Mutating a nanobody against a Marinimicrobia PPC domain protein

The target is a PPC domain-containing protein from a Marinimicrobia bacterium, and the binder is a nanobody (VHH). Every structure and every change in binding described here is a computed prediction, with no measurement to confirm it.

Target sequence: MQYKSDGDTYIISVEQNESVMETLTEFSKEHAIKNGQLSGIGAISDIEIGAYDLGTQEYTRALLKDTWELVSFQGNILLKDNEPFVHAHVTISNHQFETRGGHLFDATVAIVGEFILRKISTDGKRELNPSIGLACMAFDL

Starting nanobody: QVQLVESGGGLVQPGRSLRLSCAASGYTFSEYKQAWYRQAPGKQRELVASISAFDRTRYADSVKGRFTISRDNGKNTVYLQMNSLKPEDTAVYYCNVDYGEYWGQGTQVTVSS

Modelled complex:
Amino acid sequence: MQYKSDGDTYIISVEQNESVMETLTEFSKEHAIKNGQLSGIGAISDIEIGAYDLGTQEYTRALLKDTWELVSFQGNILLKDNEPFVHAHVTISNHQFETRGGHLFDATVAIVGEFILRKISTDGKRELNPSIGLACMAFDL
Amino acid sequence: QVQLVESGGGLVQPGRSLRLSCAASGYTFSEYKQAWYRQAPGKQRELVASISAFDRTRYADSVKGRFTISRDNGKNTVYLQMNSLKPEDTAVYYCNVDYGEYWGQGTQVTVSS
């Protein structure tokens, strides 16, 4: 991966054959990013997405091997167990312009991965919410 | 319920090998990414190796060429073969699955003369 920074904003290139989520998570650890916003576009393959079912507390999973346009990556970074945790949802489209999306587990950059990271100067956290079954934003208000 | 049980850690001399195993249950093993992380005292936990649902493997630069991640979907087990061990490889090694971010208890690896 390659990057430039301007204050609290990072322009990030996730390169061909790199993991989107592993790369962004390790980048956040290396730069001591506790909280932040992520957005991105590109083309990805080996895509692992899901949709959460509250009743079963499980994801319905889709595994997509082919290359899709990463039309939208929308994510945030909060602390989970005192480590930066990237939470992202995506919209993707294929060569027929059929659109899919969901919670992103991971994907591989097939062509390009172009991300903006905006650091937020807070120490917001995620904690398990047992009634939901997910690590949710938790505030000390 | 998801369970991850690591084994194969121990005390070894530099240059020797170890093989870590992680027995997994409670999820559809082949459909999720598995990873090995390690944490040395006073350091952040770092990614060592991962194997995706598509069997794509990735390695930290510090272990490339020495460590190999693999899995056996029939046994629901992920492995880490660690060759040419160095003192800087000393850490607690954790198995992880990208399903609700579950972790094993860890297994200690100590590389010392």

Residues are numbered sequentially along each chain, without an antibody numbering scheme. In the starting design, the nanobody's CDR1 rests against target R61 through Y32 and the backbone of E31, while K33 forms salt bridges with target E22 and D106. In CDR2, S50 hydrogen-bonds to target E22, A53 leans on target L63, and F54 lies across target D46, L63, L64 and K65. Nearby, R56 pairs with target D46, and both R56 and R58 hydrogen-bond to target T108. CDR3 offers E101 to target K80 and F85. The framework also takes part, with R45 meeting target K29 and E83, and L47 resting on target E22.

Each round mutates the current lead, meaning the best design so far, and is judged against it.

Round 1. How would you describe the impact of Y32D+G100W on binding?

Result: Positive, most likely. In CDR3, G100 only grazes target K80, whereas W100 lays its large ring against M21 and E22 on a target helix. In CDR1, D32 gives up the tyrosine's contact with target R61 and just brushes target E48. The neighbours adjust: D98 gains a salt bridge with target R61, and Y99 now rests on target E48 and hydrogen-bonds to it. Lost are the hydrogen bonds from E31 to target R61 and from R56 to target T108, and the A53 contact with target L63. A closer CDR3 fit plausibly outweighs these losses, though neither mutation can be credited alone. Both carry forward into the current lead.

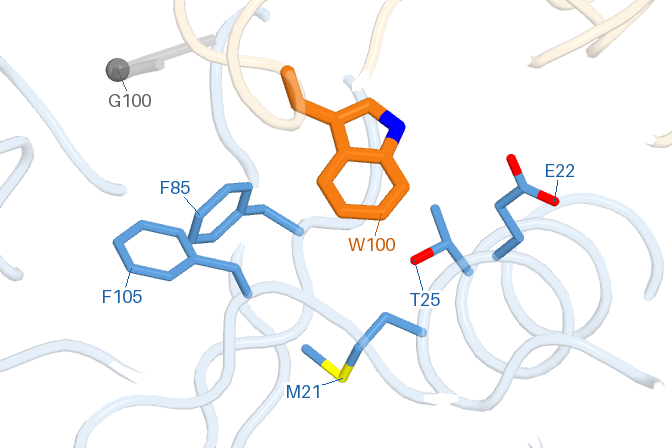
G100W near target M21, E22, T25, F85 and F105, with the old binder laid onto the new pose (old side chain gray, new one orange, target residues blue). Only one of the repeated predictions is pictured each time, with dashes for its possible hydrogen bonds; the text goes by what most predictions agree on, which may be fewer bonds.

Round 2. Up, down, or flat: how does Q34E affect binding?

Result: Sharply down, by prediction. Q34 in CDR1 has no stable contact with the target, yet with E34 the complex cannot be modelled reliably. No lost contact explains this, although the new charge might unsettle the nanobody itself. Q34 stays.

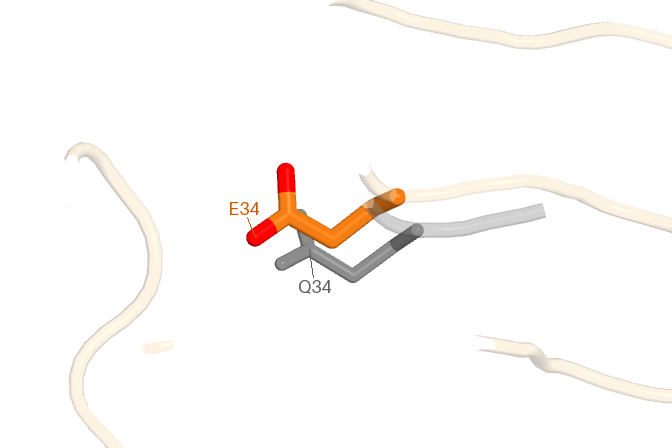
Q34E, with no target residue close enough to be drawn.

Round 3. What does F54G+W100R do to the strength of the complex?

Result: It is predicted to weaken it greatly, and no convincing binding arrangement emerges. The pair removes the CDR2 ring that covers target L63 and its neighbours, and replaces the CDR3 ring on target M21 and E22 with a flexible, charged chain. Either loss could be responsible, and neither mutation is kept.

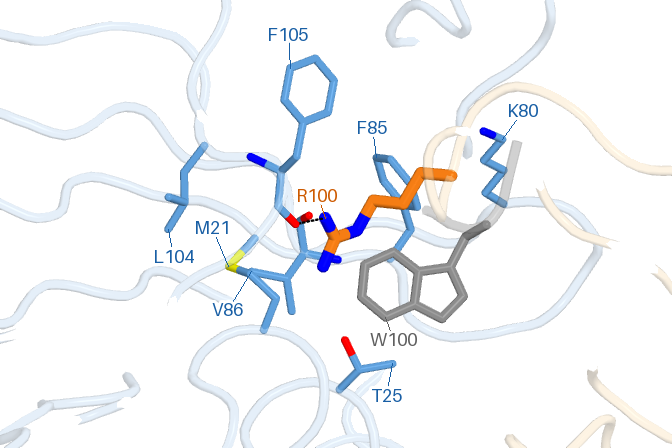
W100R among target residues including M21, T25, K80, F85 and F105.

Round 4. What impact does R56T have on binding?

Result: A positive one, most likely. R56 in CDR2 forms a salt bridge with D46 on a target loop, while the shorter T56 hardly reaches it. The contacts do not explain the gain, but they suggest this salt bridge is dispensable, perhaps because holding a long arginine in place costs as much as the pairing returns. T56 joins the current lead.

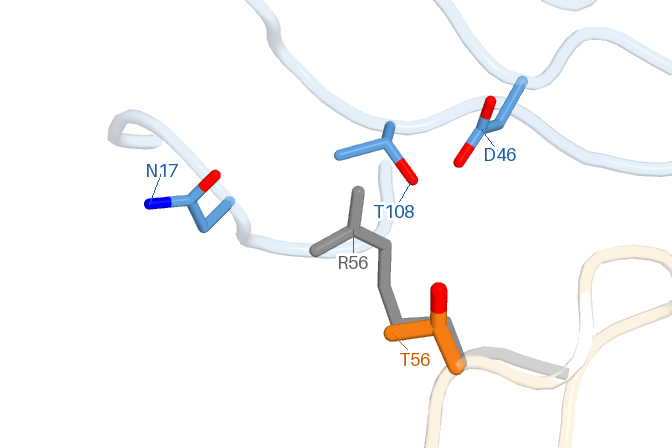
R56T beside target N17, D46 and T108.

Round 5. Does Y99N send binding up, down, or leave it flat?

Result: Far down, as computed. Y99 in CDR3 hydrogen-bonds to target E48 and lies against target E48, F105 and D106. Asparagine can also make hydrogen bonds, but N99 holds no lasting contact, presumably because it lacks the ring's reach and breadth. W100 also slips off target E22 and meets target F85, while A53 regains target L63. The current lead keeps Y99.

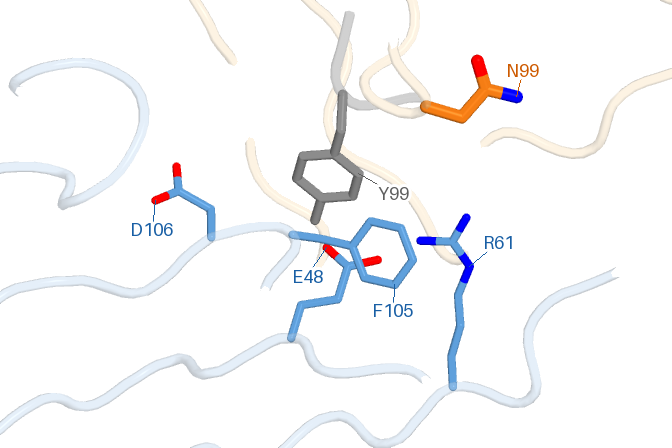
Y99N with target E48, R61, F105 and D106.

Round 6. What does D98F do to the strength of the complex?

Result: It weakens it in the model. D98 in CDR3 forms a salt bridge with R61 on a target strand. F98 instead settles against target F105, and the backbone of E31 recovers its hydrogen bond to target R61. The aromatic contact apparently does not repay the lost charge pairing, so D98 remains.

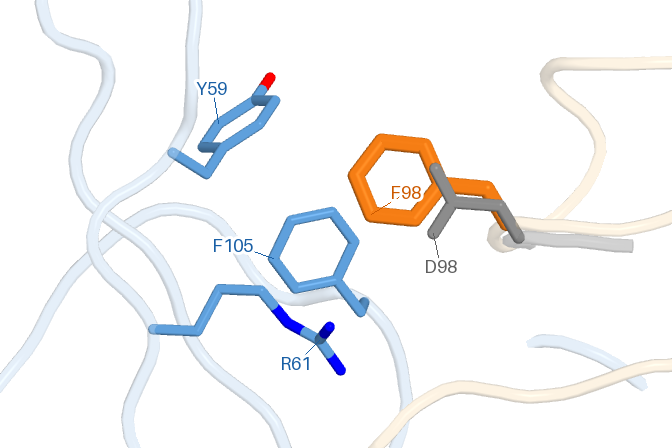
D98F near target Y59, R61 and F105.

Round 7. How would you describe the impact of Y99K on binding?

Result: Strongly negative, most likely. Lysine might seem a match for the acidic target residues E48 and D106, but K99 finds no stable partner and the tyrosine's contacts vanish. D32 picks up a salt bridge with target R61, while E31, Q44 and F54 lose touch with target L63, K29 and I47, respectively. A positive charge seems no substitute for the ring, and the mutation is dropped.

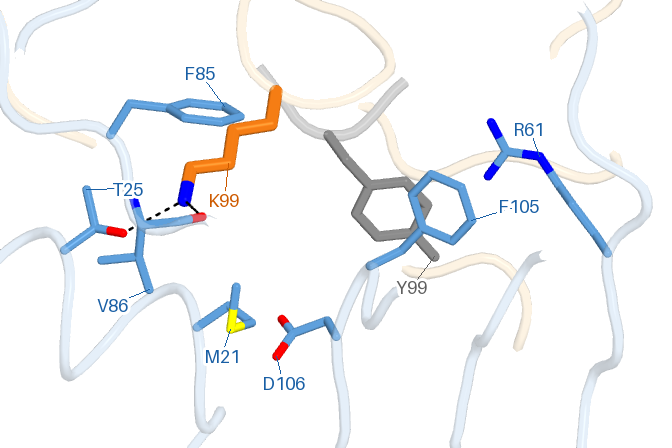
Y99K with target residues including M21, R61, F85, F105 and D106.

Round 8. Up, down, or flat: how does D98G affect binding?

Result: Down, by prediction. With no side chain, G98 cannot pair with target R61 and only skims target F105. Y99 also loses target D106, and F54 loses target I47. Since both a bulky and a tiny replacement fall short, the missing negative charge is the likely common cause. The current lead is unchanged.

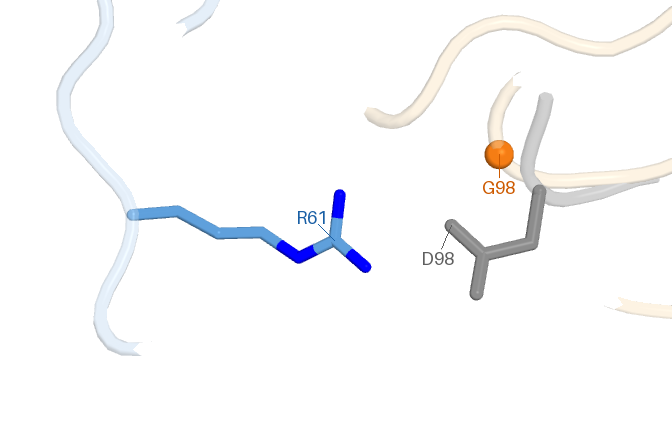
D98G next to target R61.

Round 9. What does D98P do to the strength of the complex?

Result: It is expected to weaken it severely. The salt bridge from D98 to target R61 goes, and P98 makes no steady contact of its own. D32 takes over the pairing with R61 but sits close to the like-charged target E48. W100 gains target Y59, while Q44, L47 and F54 lose contacts with target K29, E26 and I47, respectively. Proline probably adds a backbone distortion to the loss of charge, and it is not adopted.

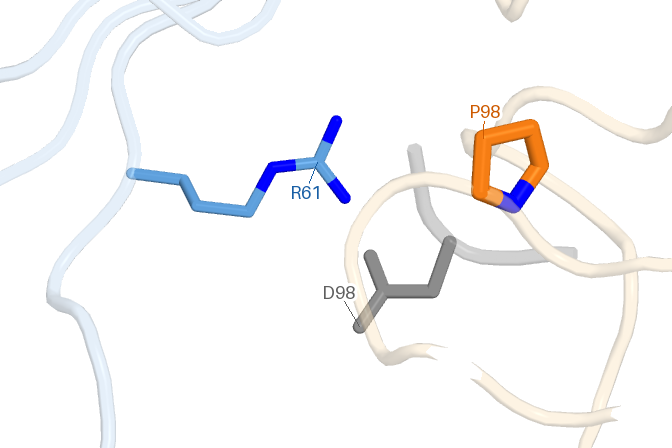
D98P next to target R61.

Round 10. What impact does F54K have on binding?

Result: A strongly negative one, most likely, with no dependable model of the complex. In the current lead, F54 covers target D46, I47, L63, L64 and K65, a patch with a hydrophobic middle and charged edges. Lysine could in principle pair with D46, but it probably covers the nonpolar surface poorly and may be repelled by K65. F54 stays.

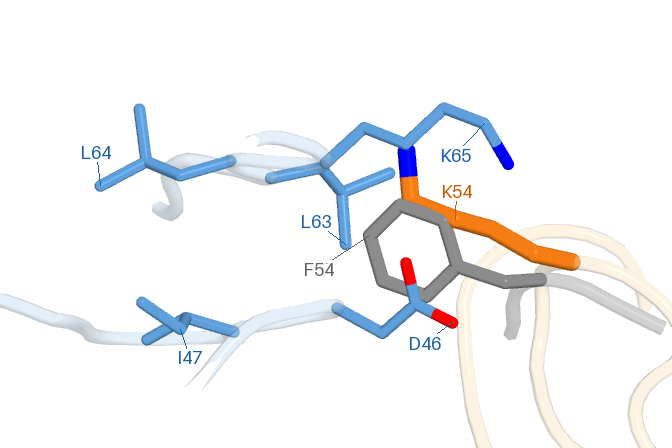
F54K with target D46, I47, L63, L64 and K65, the variant laid onto the earlier design's pose.

Round 11. Does S50I+Y99R send binding up, down, or leave it flat?

Result: Steeply down, as computed, and the nanobody cannot be placed with confidence. Isoleucine cannot make the hydrogen bond that S50 in CDR2 offers target E22, and arginine replaces the ring that lies on target E48, F105 and D106. The damage cannot be divided between the mutations, and both are discarded.

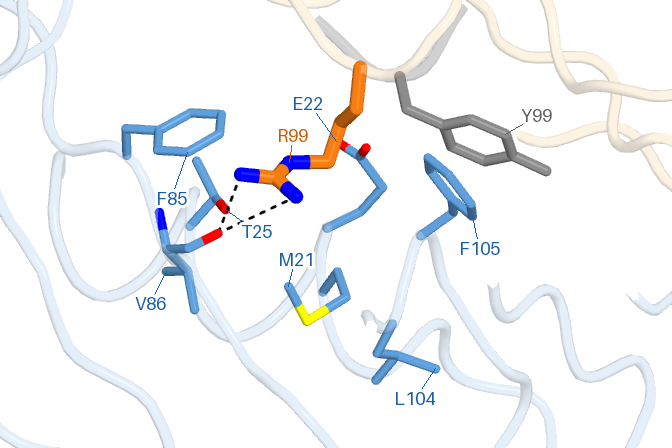
Y99R with target residues including M21, E22, T25, F85 and F105.

Round 12. What does Y99P do to the strength of the complex?

Result: It weakens it greatly in the model. P99 abandons the tyrosine's partners and only brushes target K80 and F85. W100 loses target M21 and E22, and F54 loses target I47. A53 regains target L63, and D32 pairs with target R61, though again near the negative target E48. The pattern suggests that Y99 both makes its own contacts and helps seat W100, and it is retained.

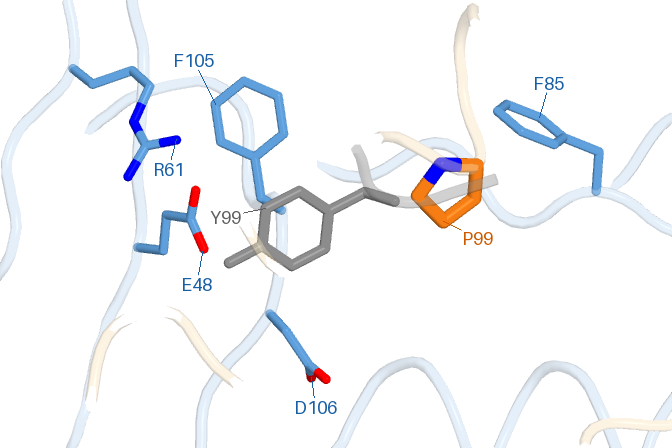
Y99P with target E48, R61, F85, F105 and D106.

Round 13. How would you describe the impact of K33R on binding?

Result: Positive, most likely. K33 in CDR1 rests on target E22 and forms salt bridges with it and with target D106. R33 keeps the packing and the salt bridge at E22 but lets go of D106. Arginine's flat, charged end may grip the glutamate better, though the contacts alone do not account for the gain. R33 becomes part of the current lead.

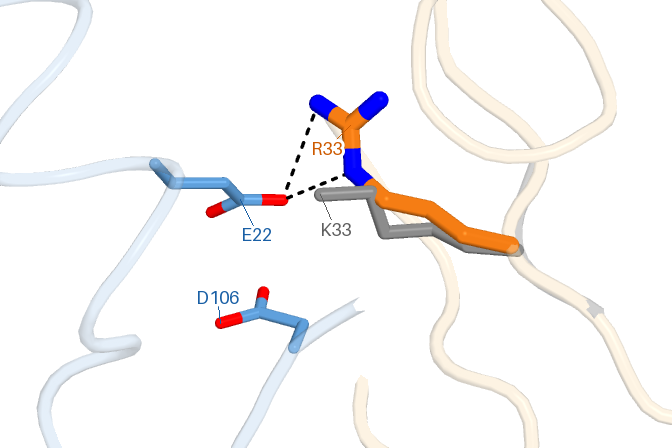
K33R with target E22 and D106.

Round 14. Up, down, or flat: how does F54S affect binding?

Result: Down, by prediction. S54 touches target D46 and hydrogen-bonds to it, but gives up the ring's contacts with target I47, L63, L64 and K65. A53 moves onto target L63, and Q44 gains a hydrogen bond to the backbone of target K29. These polar gains seem to be worth less than the lost hydrophobic cover, so F54 remains.

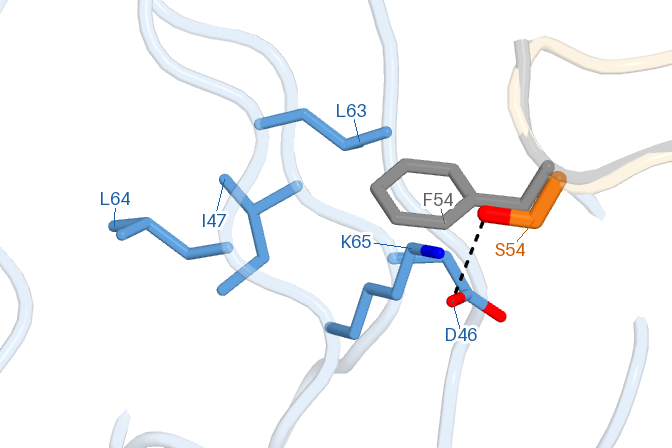
F54S with target D46, I47, L63, L64 and K65.

Round 15. What does W100I do to the strength of the complex?

Result: It is predicted to weaken it greatly. I100 contacts target F85 in place of the tryptophan's partners, target M21 and E22. Y99 also loses its hold on target E48 and D106, while D32 gains a salt bridge with target R61. Being hydrophobic is apparently not enough here, and the broad ring may also keep Y99 in position. The current lead keeps W100.

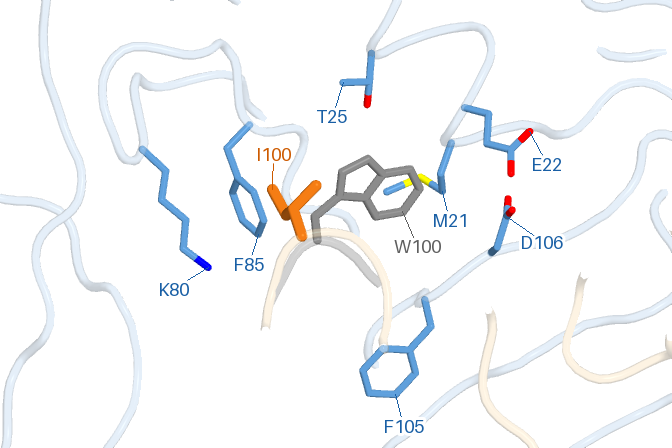
W100I with target residues including M21, E22, F85, F105 and D106.

Round 16. What impact does F54R+Y99F have on binding?

Result: A strongly negative one, most likely, and no trustworthy complex is found. R54 brings a charge to the largely nonpolar patch around target L63. F99 keeps a ring but lacks the hydroxyl for hydrogen bonding to target E48. Because they change together, the value of that hydroxyl alone remains unknown. Neither is carried forward.

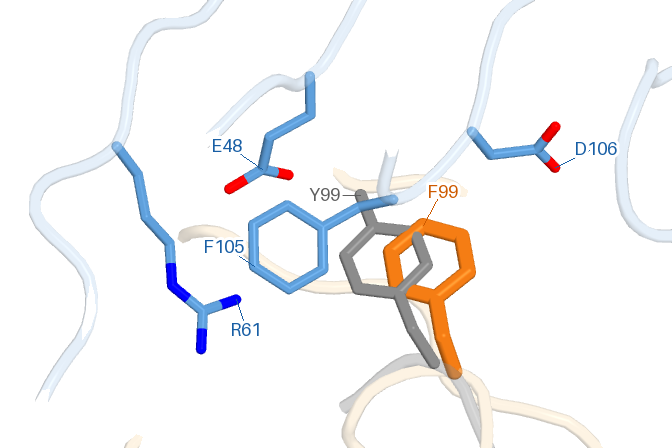
Y99F with target E48, R61, F105 and D106, the variant laid onto the earlier design's pose.

Round 17. Does S50H send binding up, down, or leave it flat?

Result: Far down, as computed. H50 keeps serine's hydrogen bond to target E22 and even adds packing against it. However, R58 loses both its contact with target S19 and its hydrogen bond to target T108. The larger side chain probably crowds this spot and displaces R58, so S50 stays.

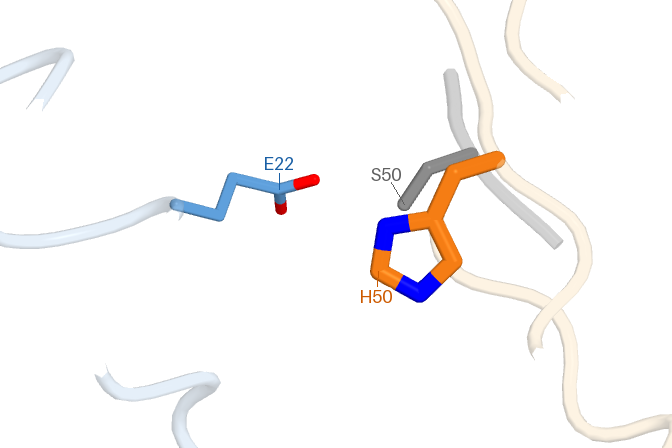
S50H beside target E22.

The best design overall comes from round 13 and carries Y32D+K33R+R56T+G100W. It is predicted to bind far better than the starting nanobody, and its interface is modelled with confidence.

Final nanobody: QVQLVESGGGLVQPGRSLRLSCAASGYTFSEDRQAWYRQAPGKQRELVASISAFDTTRYADSVKGRFTISRDNGKNTVYLQMNSLKPEDTAVYYCNVDYWEYWGQGTQVTVSS

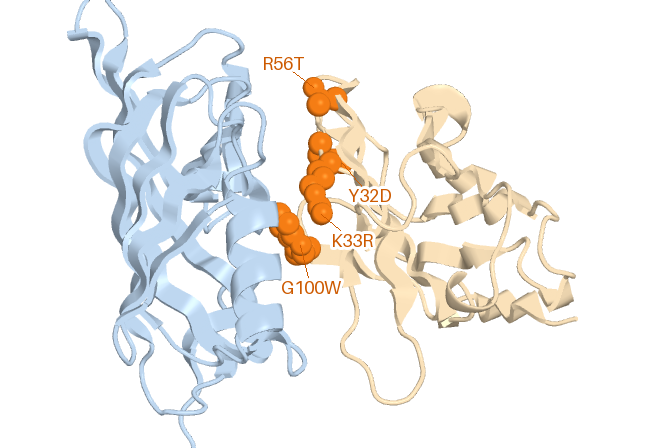
The whole final complex, with the target pale blue, the binder pale orange, and side chains that differ from the start as orange spheres.

What does this target want from a binder? The predictions favor three aromatic anchors: F54 on the patch around target I47, L63 and L64, Y99 against target E48, F105 and D106, and W100 against target M21 and E22. Around them they favor an acidic D98 facing target R61, and arginine at 33 with a small, hydrogen-bonding serine at 50 facing target E22. Threonine is preferred to arginine at 56, despite the lost salt bridge. R45, L47, R58 and E101 add contacts in the final model, though their importance is untested.

The predictions argue against trading the anchor rings for charged or smaller side chains, removing the charge at 98, placing proline at 98 or 99, adding bulk at 50, or putting glutamate at 34. A new local contact is no guarantee of better predicted binding, especially when it displaces a ring or disturbs a neighbour.